# Minibinder replacements against a DUF1573 domain

The target is a DUF1573 domain-containing protein from a Saprospiraceae bacterium.

Target sequence: MRRKLHIPLWIAMFAFSCQSGPEPGFQSNYTGILATIGIPQDEQGRILADQMANIRFATDTIDIDTIREGTRLTIPVDFTNTGVQPLVISDVRSHCGCTGVEWPKEPIASGGHGSLQLVFNSEGQRYSQNKTIFVTINGIPNIRNIFLIGYVEPSQQ

Starting binder: QDELYEKFLDWLYENAEQESSEEEQIQKLAIIQLFHKERRNNKELTEEEEELMEELLKKILKR

Co-folded model of the target and the binder:
């Protein structure tokens, strides 16, 4: 007599069940992949921003005071990764070509330091300056701001 | 390719001052982390990760 005939085949079907959630929910795919690429979420699906990278600038506002048109300034902006994951700066831009930026391309370890090199060319600029530099990172929010303020006196013709 | 990433960075920049929903913030982060994994860490993306990145880029860039 086969005593193991009481093992129903439906148990084997449940063991192969990958059918929980046949709907390809964008959220369910996100949860698995997001965790593996360093985007942890709480039980409500909110990003745990305090478990990601974060940047703290030594200053987020650069006051150049008053300068004459034609002055070219090179300004270091030091920063720290205050997050718990490696910080990646993906891009740094401003609205005008008067501002160039150099930044470290390699990841900055948790608690690590780096520096942006901001170049402001005042040629063709005049009067009140209010420029925003946008820093793209792998944290929340993705865009961080540095402000350049001051005044450019036009050169005389 | 690199063209899609540059278009994404351009889009981020053009929309830098606009509010993002929580879903959009997740989508932007996922694209950034996937590009970082592939380009800077020299690691292959899985097929699932590639599909996700392409889907998100299409959604973000086509809005």
């Amino acid at each position: 007599m086969r005593r193991k005939l009481h093992i129903p085949l439906w148990i084997a079907m449940f063991a192969f069940s990958c059918q929980s959630g046949p709907e390809p929910g964008f959220q369910s795919n996100y949860t698995g992949i997001l965790a593996t690429i360093g985007i942890p979420q709480d039980e409500q699906g909110r990003i745990l921003a305090d478990q990601m990278a974060n940047i703290r600038f030594a200053t987020d506002t650069i006051d150049i005071d008053t300068i004459r048109e034609g002055t070219r300034l090179t300004i270091p902006v030091d920063f720290t990764n205050t997050g718990v994951q490696p910080l990646v700066i993906s891009d740094v831009r401003s609205h005008c070509g008067c501002t160039g930026v150099e930044w470290p391309k390699e990841p900055i370890a948790s608690g690590g330091h780096g520096s942006l090199q901001l170049v402001f060319n005042s040629e063709g600029q005049r009067y009140s300056q209010n420029k925003t530099i946008f820093v793209t990172i792998n944290g929340i929010p993705n865009i961080r701001n540095i402000f350049l303020i001051g005044y450019v006196e036009p050169s005389q013709q | 390719q690199d063209e899609l990433y540059e278009k994404f960075l351009d889009w981020l920049y053009e929309n830098a001052e606009q509010e993002s929903s929580e879903e959009e913030q997740i989508q932007k982060l996922a694209i950034i982390q996937l590009f970082h994994k592939e380009r800077r860490n020299n690691k292959e993306l899985t097929e699932e990760e590639e599909e996700l990145m392409e889907e998100l880029l299409k959604k973000i860039l086509k809005r």

All structures here are modeled, and every effect on binding is a prediction, not a measurement.

## Around target Arg93, Ile47 and Ile33

The first trial, Asp10Gln in binder helix 1, is inferior by the score to the starting design, which remains the incumbent. Asp10 forms a salt bridge with target Arg93, whereas neutral glutamine only grazes it. Losing the charge pair probably explains the result.

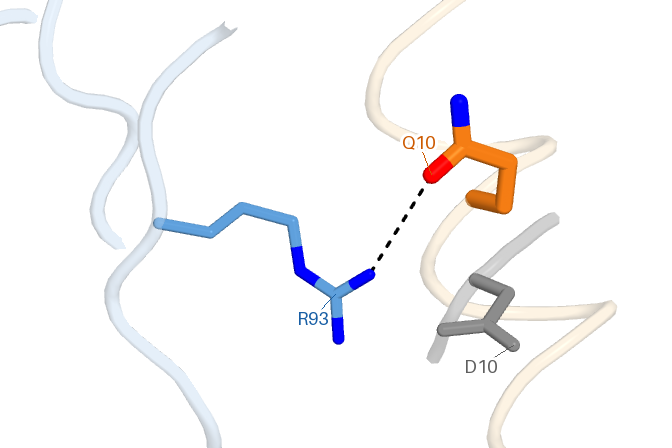
Asp10Gln beside target Arg93, with the old side chain gray, the new one orange and target residues blue. These views use one predicted model apiece and draw its polar contacts as dashes; the text counts only contacts that most of the models share.

Ile26Leu, in helix 2, also scores as inferior. Leucine keeps isoleucine's contacts with target Leu34 and Ile47 and adds Phe26, Gln27 and Ile39, while binder Leu29 loses target Gly139. Wider contact alone brings no benefit.

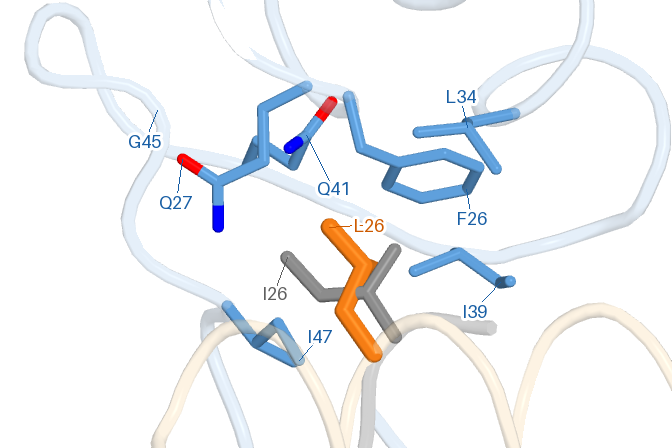
Ile26Leu among target Phe26, Gln27, Leu34, Ile39 and Ile47.

With Ile26Phe, the design is again inferior. The ring likewise retains target Leu34 and Ile47 and reaches Phe26 and Gln27. Isoleucine's compact, branched shape may suit this hydrophobic patch better than either alternative, though the contacts do not show why.

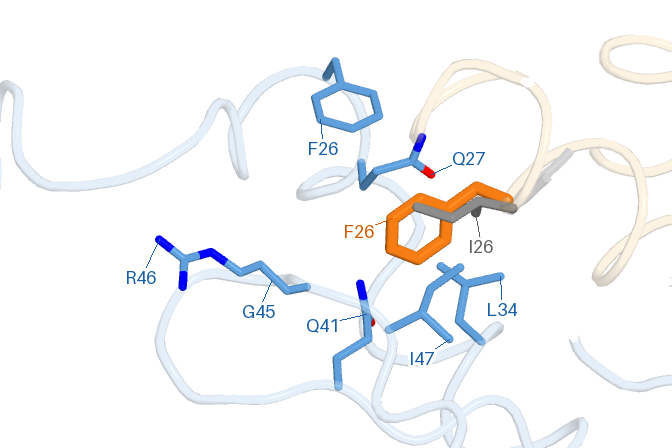
Ile26Phe near target Phe26, Gln27, Leu34 and Ile47.

Glu48Tyr, in helix 3, is inferior by the score. Glutamate rests against target Ile33, but tyrosine meets Thr36 instead. Binder Gln33 also loses its packing and backbone hydrogen bond with target Ile37, suggesting that the bulky ring disturbs the neighboring helix's fit.

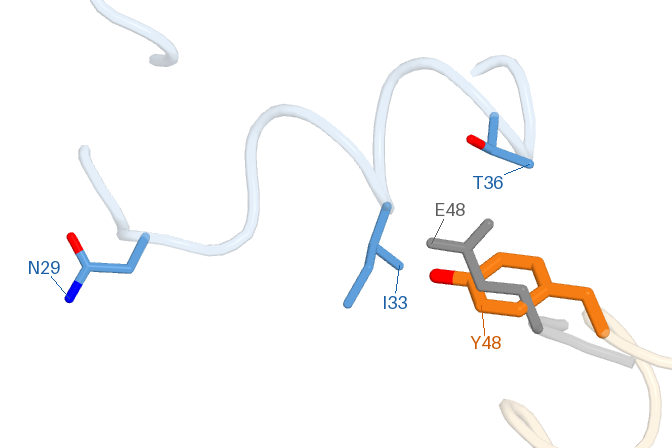
Glu48Tyr beside target Asn29, Ile33 and Thr36.

Pairing Tyr5Leu in helix 1 with Ala30Leu in helix 2 gives an inferior design. Leu5 cannot make tyrosine's hydrogen bond to target Ser90. Leu30 packs against target Tyr30 and Leu34, where alanine made little contact, and binder Gln33 again loses its bond to target Ile37. Either replacement could be responsible.

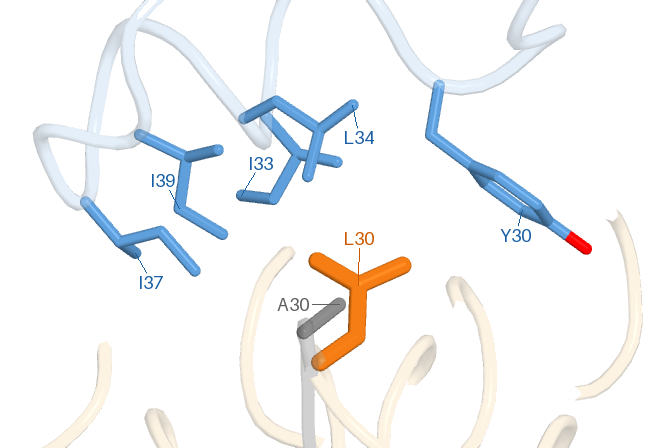
Ala30Leu among target Tyr30, Ile33, Leu34, Ile37 and Ile39.

## Along binder helix 2

Glu22Ile and Gln25Val together are inferior to the incumbent. Valine settles against target Ile140, which glutamine only brushed, but Ile22 gives up glutamate's contact with target Arg46 and finds no lasting partner. Their separate effects are unknown.

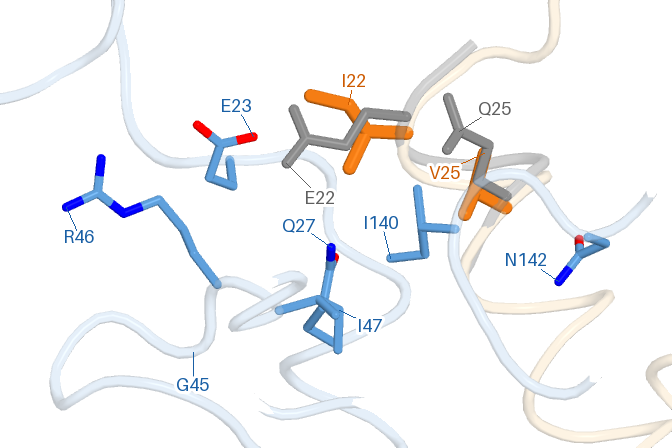
Gln25Val and Glu22Ile near target Arg46, Ile47, Ile140 and Asn142.

The score also rates Glu22Asp inferior. Aspartate keeps the charge but loses target Arg46 and makes no steady contact, so reach may matter more than charge here.

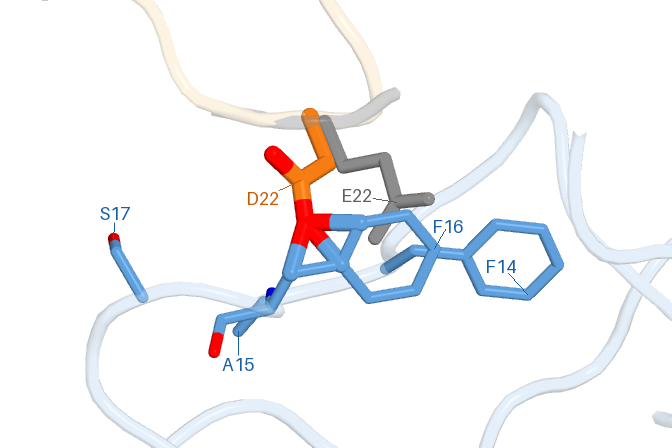
Glu22Asp with target Phe14, Ala15, Phe16 and Ser17, the old binder overlaid on the new pose.

Lys28Ile is superior by the score and becomes the incumbent. Both side chains lie against target Asn142, and binder Ile26 and Glu55 gain contacts with target Gln27 and Tyr30, respectively. Isoleucine may offer the same packing with less flexibility and no charge to desolvate.

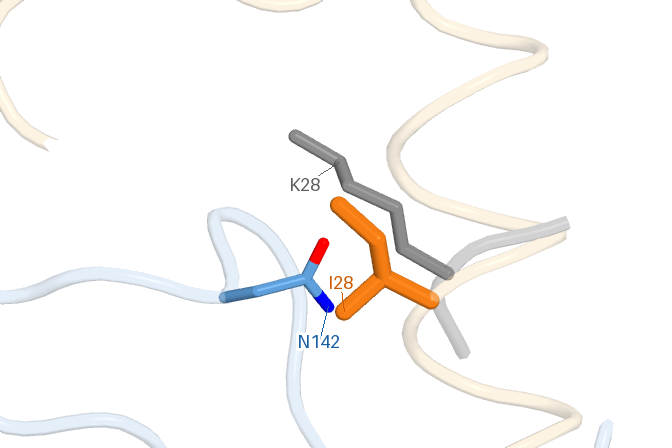
Lys28Ile beside target Asn142.

Leu29Asn is inferior by a wide margin. Leucine nestles among target Ile39, Met52, Asn138, Gly139 and Ile140, whereas the asparagine variant cannot be placed on the target reliably. A polar amide is probably a poor substitute for this hydrophobic anchor.

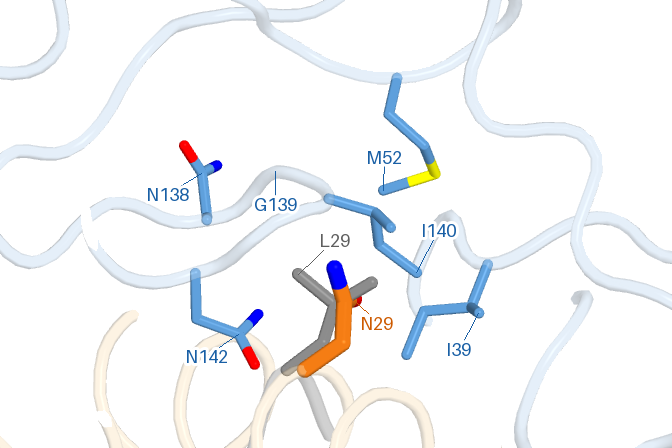
Leu29Asn, overlaid on the incumbent's pose, among target Ile39, Met52, Asn138 and Ile140.

The combination of Gln25Phe and Gln33Glu scores as far inferior. Phe25 touches target Ile140, as glutamine does in the incumbent. Glu33 keeps only target Ile39, losing the hydrogen bonds to Asn138 and the Ile37 backbone, and the binder shifts position. Glutamate lacks the amide's hydrogen-bond donor, a plausible cause, but the phenylalanine may contribute.

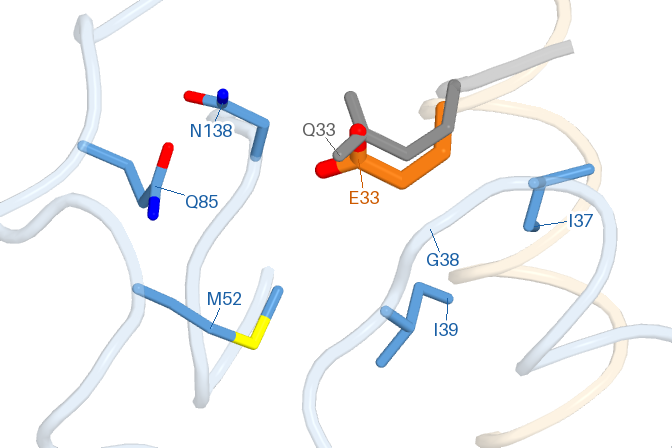
Gln33Glu near target Ile37, Gly38, Ile39 and Asn138.

## Binder helices 3 and 1

Glu48Ser is level with the incumbent and is not kept. Serine still touches target Ile33. The position appears to need neither charge nor length, although tyrosine suits it poorly.

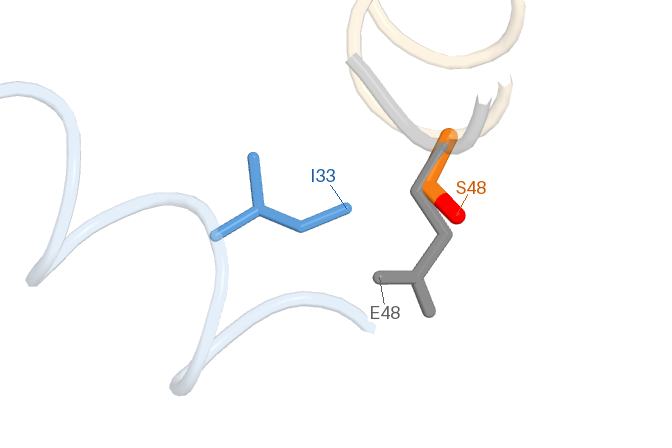
Glu48Ser beside target Ile33.

Tyr13Phe, in helix 1, yields a superior design and is carried forward. The ring still packs against target Arg93, Ser94, His95 and Phe134, but removing the hydroxyl ends its hydrogen bonds to Ser94 and His95. Those bonds may not repay the cost of stripping water from the hydroxyl, leaving ring packing as the useful feature.

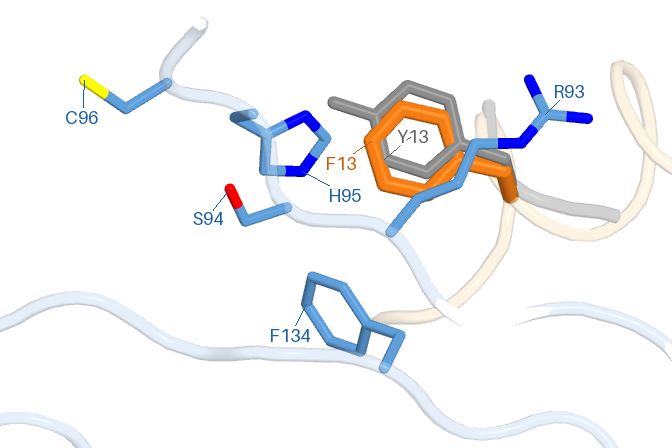
Tyr13Phe among target Arg93, Ser94, His95 and Phe134.

Leu52Tyr, in helix 3, leaves the score essentially unchanged, and leucine stays. Tyrosine preserves contact with target Tyr30 and Ile33 and adds Leu34. This surface seems to accept a larger side chain without rewarding it.

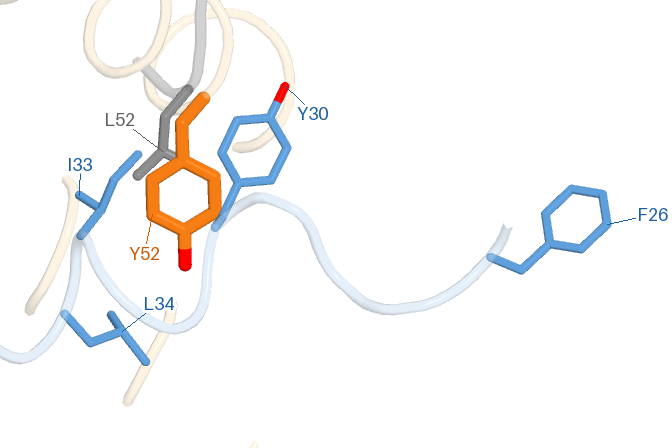
Leu52Tyr near target Phe26, Tyr30, Ile33 and Leu34.

Glu55Gln, further along that helix, scores about the same as the incumbent and is set aside. Glutamate's hydrogen bond to target Tyr30 disappears, and glutamine makes no stable contact, so that bond probably contributes little.

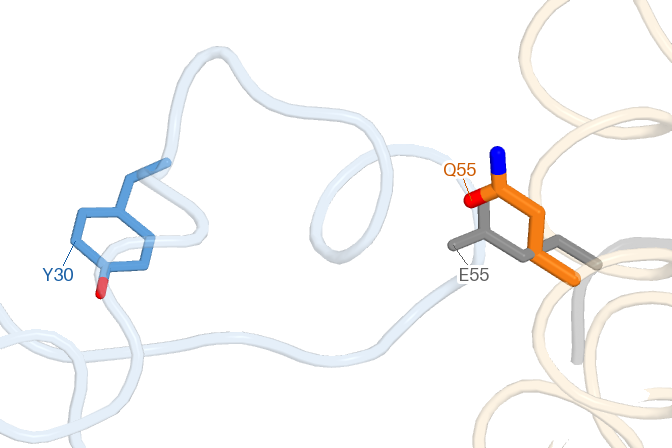
Glu55Gln beside target Tyr30.

Leu9Tyr in helix 1 with Lys59Glu in helix 3 is superior by the score, and both enter the incumbent. Leucine touches only target Asp91, while tyrosine also packs against Ser90 and hydrogen-bonds to it. Binder Leu12 gains target Thr136 and Ile143, and the binder Gln25 backbone bonds to target Asn142. Position 59 has no steady target contact in either form. Tyrosine offers the more visible explanation, but an effect of the charge reversal cannot be excluded.

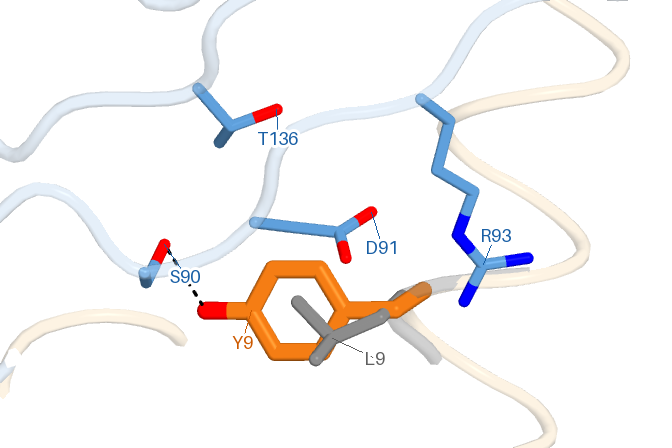
Leu9Tyr near target Ser90, Asp91, Arg93 and Thr136.

## Helix 2 near target Ile37 and Phe26

Gln33Asn is comparable to the incumbent and is not adopted. The shorter amide retains the hydrogen bond to the target Ile37 backbone, but loses the bond to Asn138 and the packing against Ile37 and Ile39. The backbone bond may therefore be the part that counts.

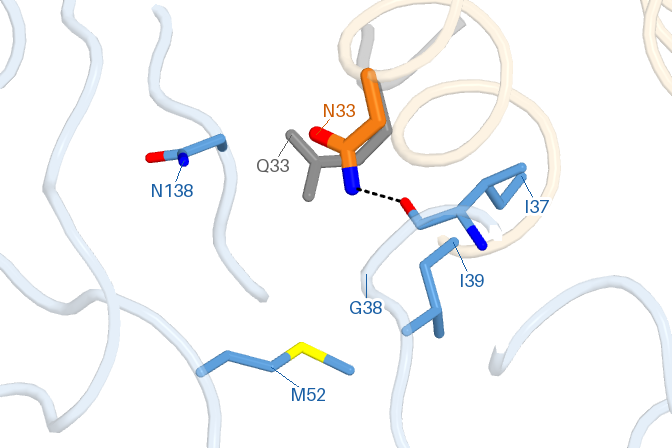
Gln33Asn near target Ile37, Ile39, Met52 and Asn138.

Glu22Tyr makes no appreciable difference to the score, so glutamate remains. In this incumbent, Glu22 rests against target Phe26, and tyrosine moves to Ile140. Unlike isoleucine and aspartate in earlier designs, it still reaches the target, which may explain why it is tolerated.

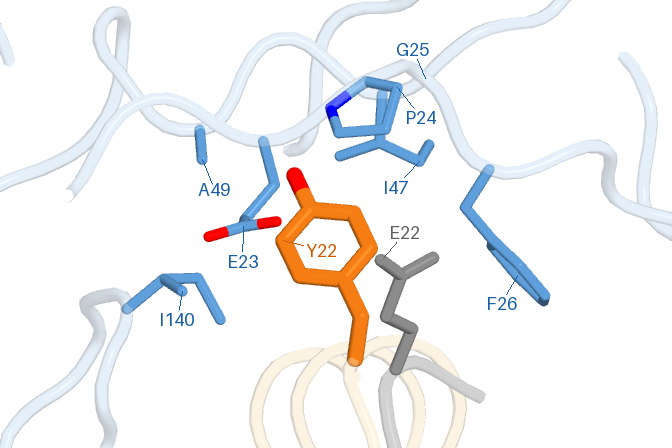
Glu22Tyr near target Phe26, Ile47 and Ile140.

## The whole interface

The best design carries Leu9Tyr, Tyr13Phe, Lys28Ile and Lys59Glu. It is far superior to the starting binder by the score, and its interface is modeled with confidence.

Final binder: QDELYEKFYDWLFENAEQESSEEEQIQILAIIQLFHKERRNNKELTEEEEELMEELLKEILKR

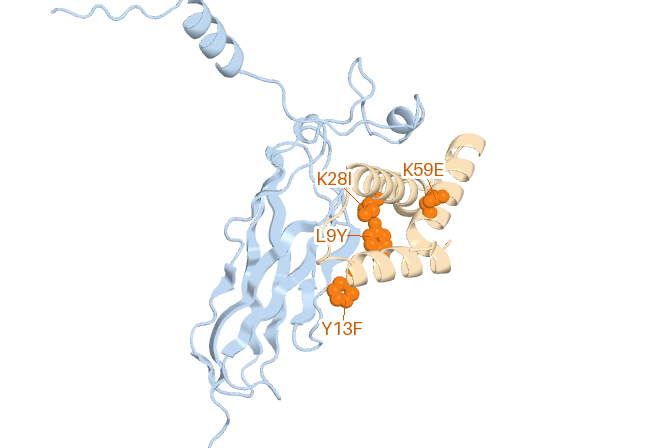
The final complex, with the target pale blue, the binder pale orange and the side chains that differ from the start as orange spheres.

The predictions favor a hydrophobic center on binder helix 2: Leu29 against target Ile39, Met52 and Ile140, Ile28 against target Asn142, and Ile26 against target Phe26 and Ile47. Binder position 33 appears to need a neutral amide that can bond to the target Ile37 backbone, and position 22 enough reach to touch the target.

On binder helix 1, they favor Asp10 opposite target Arg93 and a hydroxyl-free ring at position 13 against target His95 and Phe134. Tyr9 beside target Ser90 and Asp91 is supported only in combination with Glu59. Helix 3 is more permissive, accepting serine at 48, tyrosine at 52 or glutamine at 55 without predicted gain.

The models argue most strongly against polar asparagine at binder position 29 and against Glu33 combined with Phe25. They also disfavor neutralizing Asp10, shortening Glu22, placing leucine or phenylalanine at 26, and placing tyrosine at 48.